User: The target is a MerR family transcriptional regulator from Actinomycetes.

Target sequence: MLIGELSRATGVPARLLRYYEEQGLLLPQRDSNGYRSYPDAAVSRVARIRELLDAGLPTRDIRALLPCATESGFQHCDHSRKVVGEGLDRLDDQISDLLRRRELLARQRDAVLSAPFDRDPDAGRSPRNNRPAGAVGN

Starting minibinder: SDELEEKFKEYLEKLKEIVKEKGDDDEMDKKFDKAQEDFYEENGVDPFEYFYKFDREIVDILMNY

Backbone model:
């Protein structure tokens, strides 16, 4: 199929498909007229590339993984194991940071809910006799 | 390298501009190729290979515009 057909079938813009080709993730063929064409299997390959990008892998790591890829996952090869392990480590670091941030906000929420209703900072004495506006309580 | 990272940020902004122009695919491809070639000529490195850890930002630009 031509690149426009692959773009429509995958929902991936043609310019991004060309980027995948440049990174070695897609290997186009030449048809009998010399036009760049892609096999029907390219649709599932693009879907796989998108899954790995959504998982946070850069295209270089995806390129290394695709020879090990199977329909249900990846072959157990040393390179695939290393790449996936490094990707999981990066995700674990992100999860830990998000959990830390959530905990910080949860402690702030608990502090707010446990605090007595604050007094109006200006609710004290309000001398009316020509005082400058900034003189109260400050 | 800080200068090179700043040049890469400028390159990413150029990619965003190309996407916003919304030309046909051939015109956009020529502009993307030109931007990559200009980066290589100015900085001596291919932006995709040297900044491979940032190619998610390139993917997001190309996908979300």
């Amino acid at each position: 199929m031509l690149i426009g057909e692959l773009s429509r079938a995958t929902g991936v813009p043609a310019r991004l498909l060309r980027y995948y080709e440049e990174q070695g993730l897609l290997l186009p063929q030449r048809d009998s007229n010399g036009y760049r064409s892609y096999p029907d299997a390219a649709v599932s390959r693009v879907a796989r590339i998108r899954e790995l990008l959504d998982a946070g892998l850069p295209t270089r790591d995806i390129r290394a993984l695709l020879p090990c890829a199977t329909e249900s996952g990846f072959q157990h090869c040393d390179h695939s194991r290393k790449v996936v392990g490094e990707g999981l480590d990066r995700l674990d670091d992100q999860i830990s940071d998000l959990l830390r941030r959530r905990e910080l906000l949860a402690r702030q929420r608990d502090a707010v809910l446990s605090a007595p209703f604050d007094r109006d900072p200006d609710a004290g004495r309000s001398p009316r006799n020509n005082r400058p506006a900034g003189a109260v309580g400050n | 390298s800080d200068e090179l990272e700043e040049k890469f940020k400028e390159y990413l902004e150029k990619l965003k501009e190309i996407v916003k122009e919304k030309g046909d695919d051939d015109e956009m491809d020529k502009k993307f190729d030109k931007a990559q070639e200009d980066f290589y000529e100015e900085n001596g490195v291919d932006p995709f290979e040297y900044f491979y850890k940032f190619d998610r930002e390139i993917v997001d630009i190309l996908m979300n515009y």

Advisor: The structures and binding effects that follow, however plausible, are computed rather than measured.

User: What does M28L/F32L/D55E/L62P do to the binder in the first trial?

Advisor: It ranks lower than the start, which remains the running best. Neither design is placed reliably on the target, so contacts cannot explain why. Proline at binder position 62 may disturb helix 3, but that mutation is not tested alone.

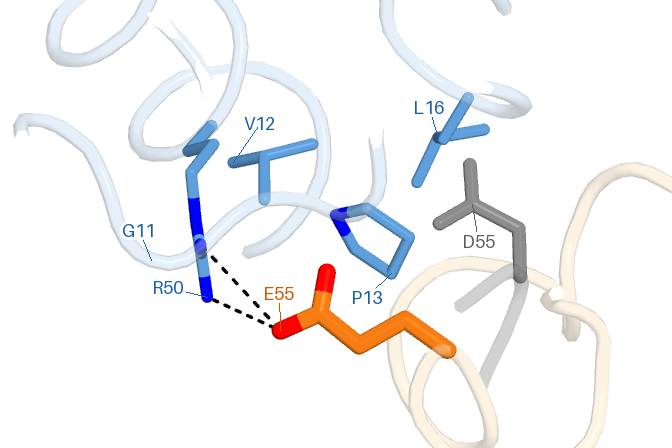
D55E near target Pro13, Leu16 and Arg50, with the old binder overlaid on the new pose, the old side chain gray, the new one orange and target residues blue. Only one of the repeated predictions is pictured each time, with dashes for its possible hydrogen bonds; the text counts only contacts that most of the models share.

User: What about D33G/F48Q/D55F/R56K?

Advisor: This variant is predicted to bind worse than the start. Its position on the target is also uncertain, leaving no contacts to interpret.

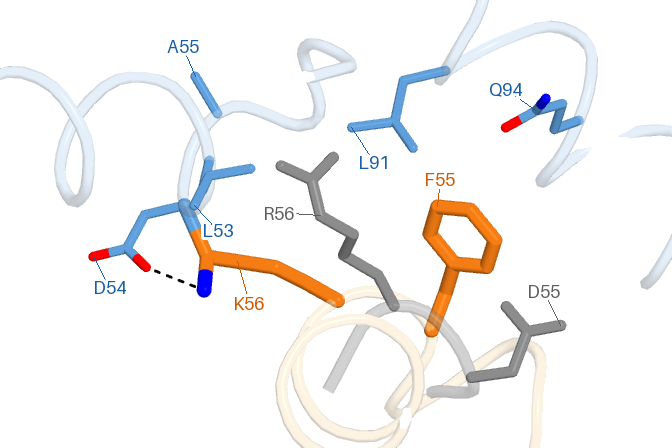
D55F/R56K near target Leu53 and Asp54, with the old binder overlaid on the new pose.

User: And E49Y/Y52F, in the loop before helix 3?

Advisor: The predicted effect is negative, so the start stays. The loop loses a negative charge and gains an aromatic ring, but with no dependable pose the cause is unclear.

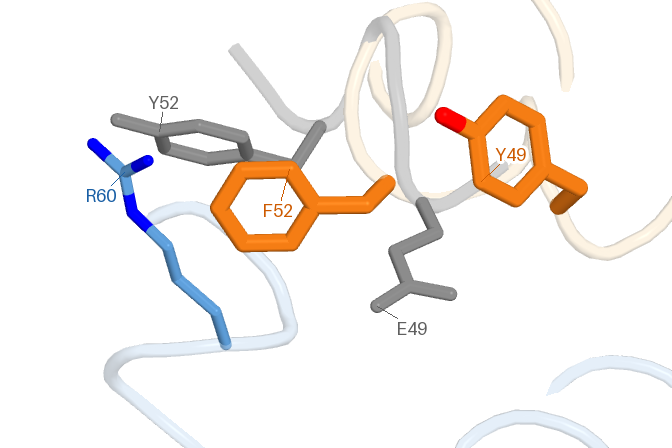
E49Y/Y52F beside target Arg60.

User: How does F32I/V59I fare?

Advisor: The modelled interface improves, making this the running best. A well-defined pose appears, with binder Ile59 in helix 3 nestled against target Leu16, Tyr19 and Leu53. Isoleucine is one carbon larger than valine and plausibly fills this hydrophobic patch better. Binder Ile32 in helix 2 has no consistent target contact but could act through the fold, so neither mutation gets sole credit.

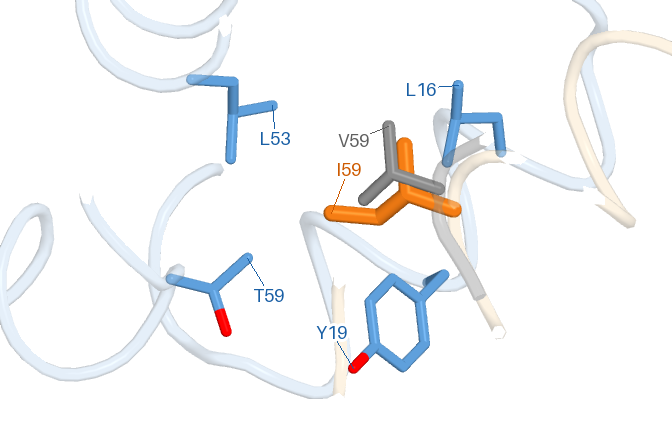
V59I among target Leu16, Tyr19, Leu53 and Thr59.

User: From there, what does D29E/E49D/D55N/I58T do?

Advisor: It is predicted to be severely damaging, and the pose becomes uncertain. In the running best, binder Asp29 and Glu49 form salt bridges with target Arg18 and Arg60, respectively. Binder Asp55 hydrogen-bonds to target Thr59, including its backbone, and binder Ile58 rests against target Tyr19. The mutations alter the reach of two acids, neutralize another and shrink a hydrophobic side chain, any of which could matter.

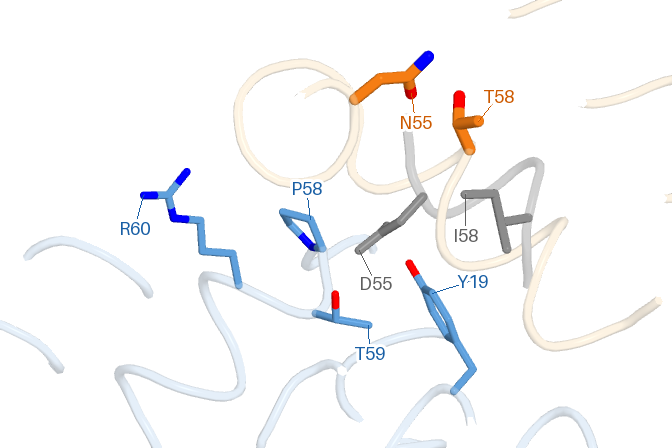
D55N/I58T overlaid on the earlier pose, near target Tyr19, Pro58, Thr59 and Arg60.

User: What happens with D55N/I58W/I59L/L62Q?

Advisor: It ranks far lower, with no reliable placement. Before the change, binder Leu62 lies against target Arg15, Leu16 and Tyr19, sharing that tyrosine with binder Ile58 and Ile59. Reshaping this cluster and adding polarity may spoil the fit, though losing the charge of binder Asp55 could also contribute.

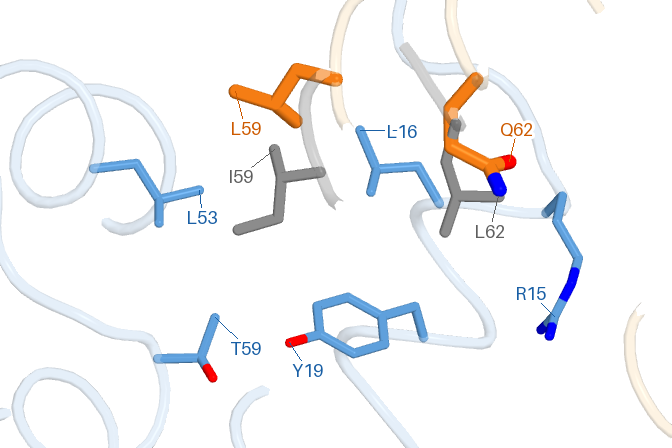
I59L/L62Q near target Arg15, Leu16, Tyr19 and Leu53.

User: And M28E alone?

Advisor: This mutation is predicted to be advantageous and joins the running best. Binder Met28 in helix 2 only grazes target Arg15, whereas Glu28 lies against it and forms a salt bridge. The complementary charge probably explains the gain.

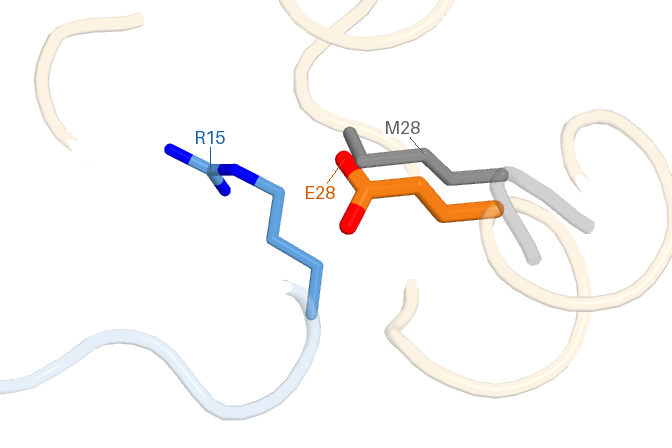
M28E beside target Arg15.

User: What does L62N do by itself?

Advisor: The modelled interface deteriorates sharply, and no clear pose survives. Binder Leu62 contacts target Arg15, Leu16 and Tyr19, and its backbone hydrogen-bonds to that arginine. Asparagine has the same backbone, so the likely problem is a shorter, polar side chain facing a largely nonpolar surface.

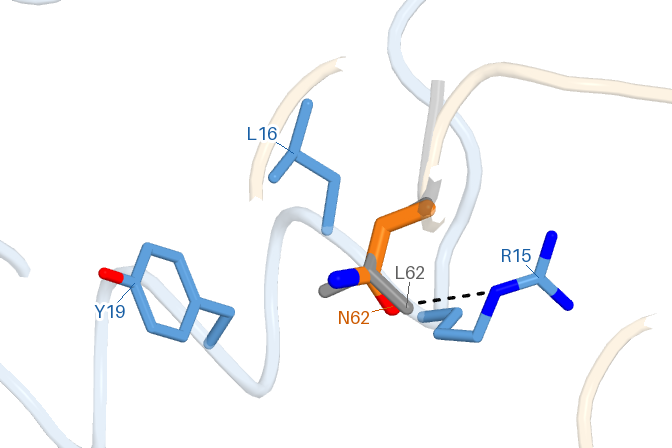
L62N beside target Arg15, Leu16 and Tyr19.

User: How about the loop mutations K22G/E49Q?

Advisor: The pair ranks higher, and both are carried forward. Binder Glu49 has no persistent contact by this stage, while Gln49 hydrogen-bonds to the backbone of target Glu22. The backbone of binder Phe48 also gains a hydrogen bond to target Gln23. An amide may help by donating a bond that a carboxylate cannot. Binder position 22 has no lasting contact either way, but glycine could affect its loop.

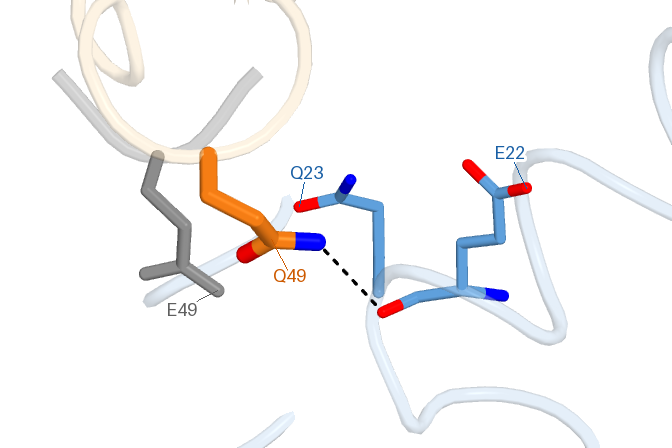
E49Q near target Glu22 and Gln23.

User: What comes of D29H/Y52P/D55E/N64K?

Advisor: The design is predicted to bind better and becomes the running best. Binder Glu55 keeps the hydrogen bonds to target Thr59 and adds one to Tyr19, while leaving Pro58. Binder Lys64 bonds through its backbone to target Arg15, and binder Gln49 switches from target Glu22 to Gln23.

There are losses too. Binder His29 touches target Arg18 without the salt bridge, and binder Pro52 only brushes Arg60, to which tyrosine was hydrogen-bonded. Binder Phe48 loses its bond to target Gln23, and binder Arg56 its packing against Leu53. No single mutation can be credited with the net gain.

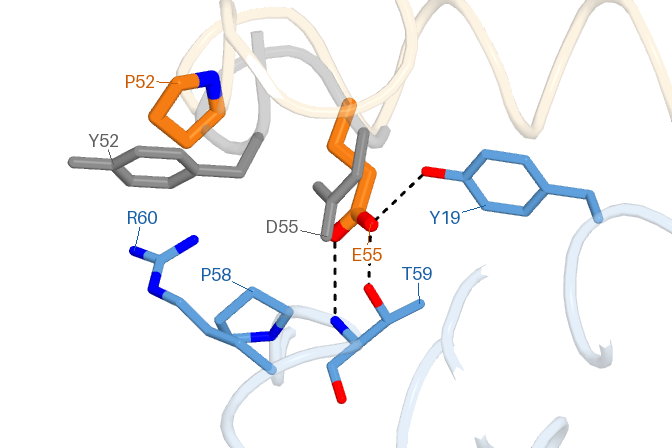
Y52P/D55E near target Tyr19, Pro58, Thr59 and Arg60.

User: And E55N/L62A?

Advisor: The predicted effect is strongly negative, with the pose unresolved. Binder Asn55 lacks glutamate's charge for bonding to target Tyr19 and Thr59, and binder Ala62 offers little to cover the hydrophobic patch. Either could be responsible.

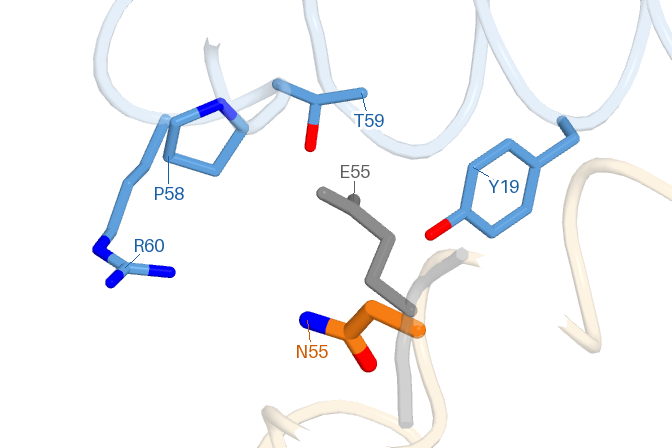
E55N overlaid on the earlier pose, near target Tyr19, Pro58, Thr59 and Arg60.

User: What about D26E/Q49R/P52Q/E55K?

Advisor: It ranks far below the running best and cannot be placed with confidence. The mutations put at risk binder Asp26's salt bridge to target Arg18, binder Gln49's bond to target Gln23 and binder Glu55's hydrogen bonds. Charge reversal at 55 is a reasonable suspect, though not isolated.

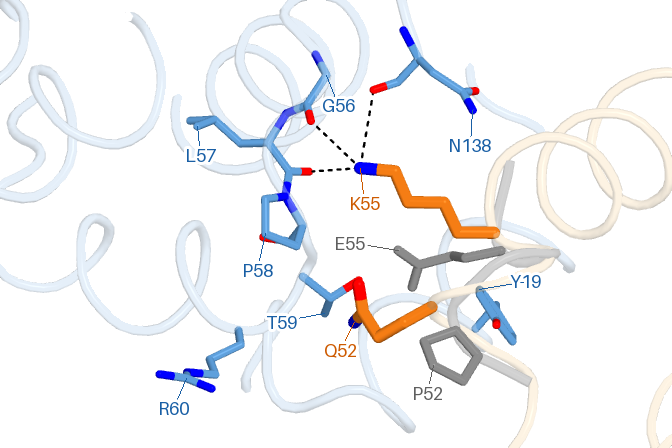
P52Q/E55K near target Tyr19, Pro58, Thr59 and Arg60.

User: How does H29I/Q49N/P52V/E55K compare?

Advisor: It is predicted to bind much worse. Binder Ile29 still touches target Arg18 and adds Ala14, and binder Asn49 keeps the bond to Gln23, while Val52 finds no regular partner. Binder Lys55, however, abandons target Tyr19 and Thr59 for Gln23, and binder Ile59 loses target Leu16 and Leu53. Lysine's charged group cannot accept hydrogen bonds, so losing that anchor may unseat the neighboring packing.

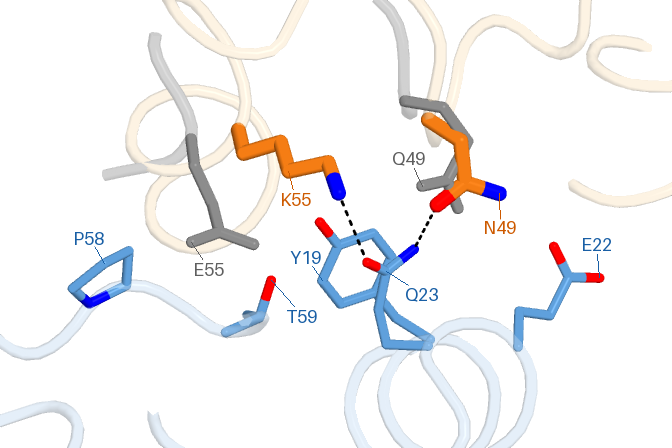
Q49N/E55K near target Tyr19, Glu22, Gln23 and Thr59.

User: What follows from Q49A/P52V/R56K/I59V?

Advisor: The modelled interface deteriorates greatly, leaving no settled pose. Binder Ala49 lacks the amide that bonds to target Gln23, and binder Lys56 may not reproduce arginine's hydrogen bond to the backbone of target Leu53. Returning to valine at 59 may underfill the hydrophobic patch, consistent with the F32I/V59I trial.

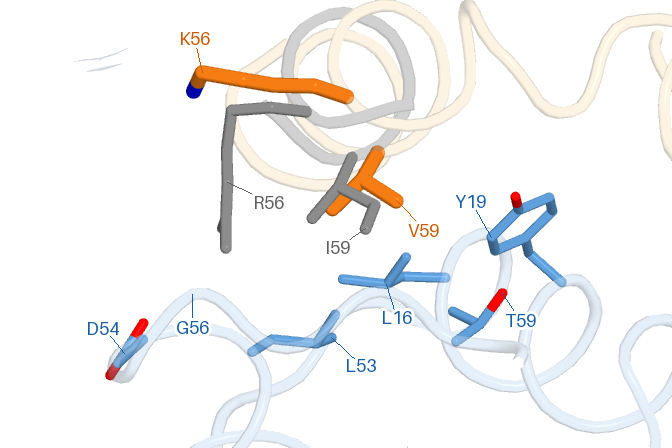
R56K/I59V near target Leu16, Tyr19, Leu53 and Asp54.

User: And R56W/L62Q?

Advisor: This pair is predicted to be highly damaging. Binder Trp56 leans against target Leu53 but gives up the hydrogen bond to its backbone. Binder Gln62 retains target Arg15 and Leu16 but loses Tyr19. That echoes L62N, although either loss could count.

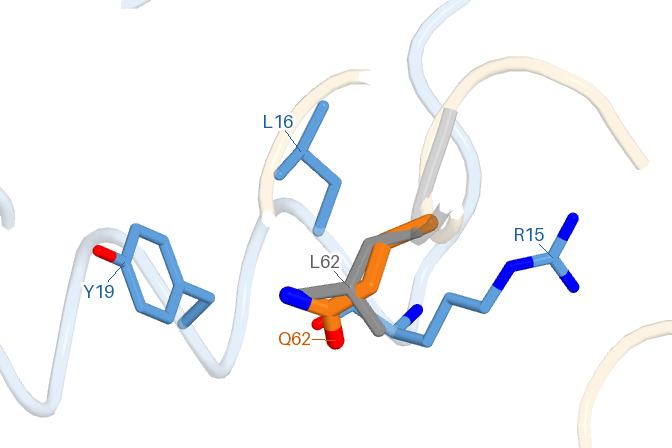
L62Q beside target Arg15, Leu16 and Tyr19.

User: What does V19I/E55D/M63A/K64E do?

Advisor: It is predicted to be tolerated, ranking about level, so the running best stands. Binder Asp55 preserves the hydrogen bonds to target Tyr19 and Thr59, suggesting that either acid serves. Binder Ile19 and the backbone of Glu64 keep their contacts with target Arg15. Binder Ala63 only skims the surface where methionine meets target Pro13, Leu16 and Arg50, and binder Asp26 loses its salt bridge. Possibly in compensation, binder Phe48 regains its bond to target Gln23 as binder Gln49 returns to the backbone of target Glu22.

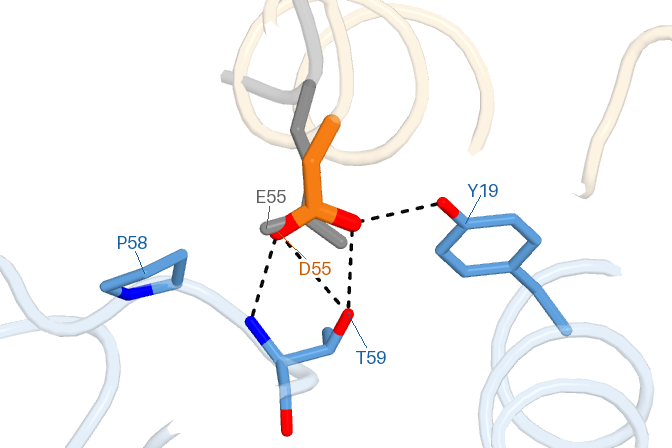
E55D beside target Tyr19, Pro58 and Thr59.

User: How about F48W/E55I?

Advisor: It ranks much lower, and its placement is uncertain. Isoleucine at binder position 55 cannot make side-chain hydrogen bonds to target Tyr19 or Thr59. Tryptophan might also crowd the spot where binder Phe48 meets that tyrosine.

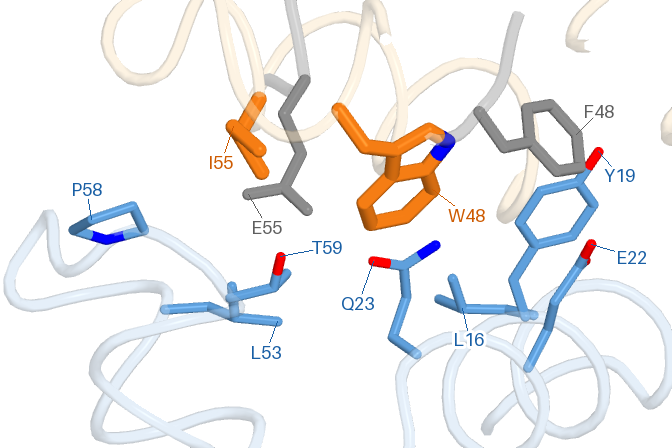
F48W/E55I near target Tyr19, Gln23, Pro58 and Thr59.

User: Which design is best overall?

Advisor: The one carrying K22G/M28E/D29H/F32I/E49Q/Y52P/D55E/V59I/N64K, which ranks far higher than the start and has a confidently predicted interface.

Its sequence: SDELEEKFKEYLEKLKEIVKEGGDDDEEHKKIDKAQEDFYEENGVDPFQYFPKFEREIIDILMKY

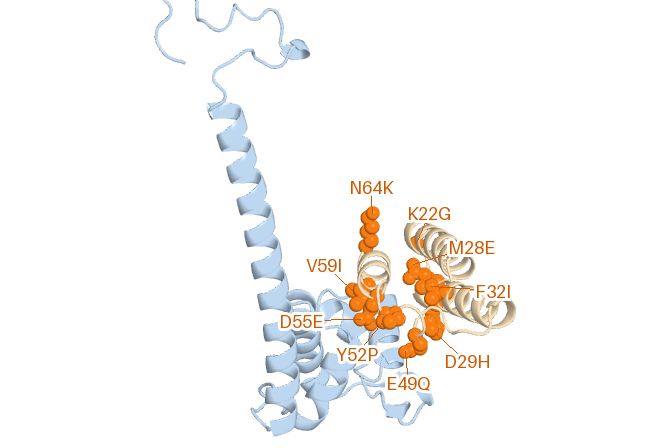
The whole final complex, with the target pale blue, the binder pale orange and side chains that differ from the start as orange spheres.

User: What does this target want from a binder?

Advisor: The predictions favor a hydrophobic helix face, here binder Ile58, Ile59 and Leu62, over the patch formed by target Leu16, Tyr19 and Leu53. Beside it, they favor glutamate or aspartate at binder position 55 to hydrogen-bond with target Thr59 and Tyr19, and glutamate at 28 to pair with target Arg15. Only binder Glu28 and Leu62 are supported by single mutations.

Around this core, binder Gln49 and Arg56 offer hydrogen bonds to target Gln23 and the Leu53 backbone, while binder Asp26 pairs with target Arg18. Binder positions 19, 63 and 64 appear more forgiving. The predictions argue against small or polar residues at 62 and, from combined mutations only, against replacing isoleucine at 59 or putting anything but an acid at 55.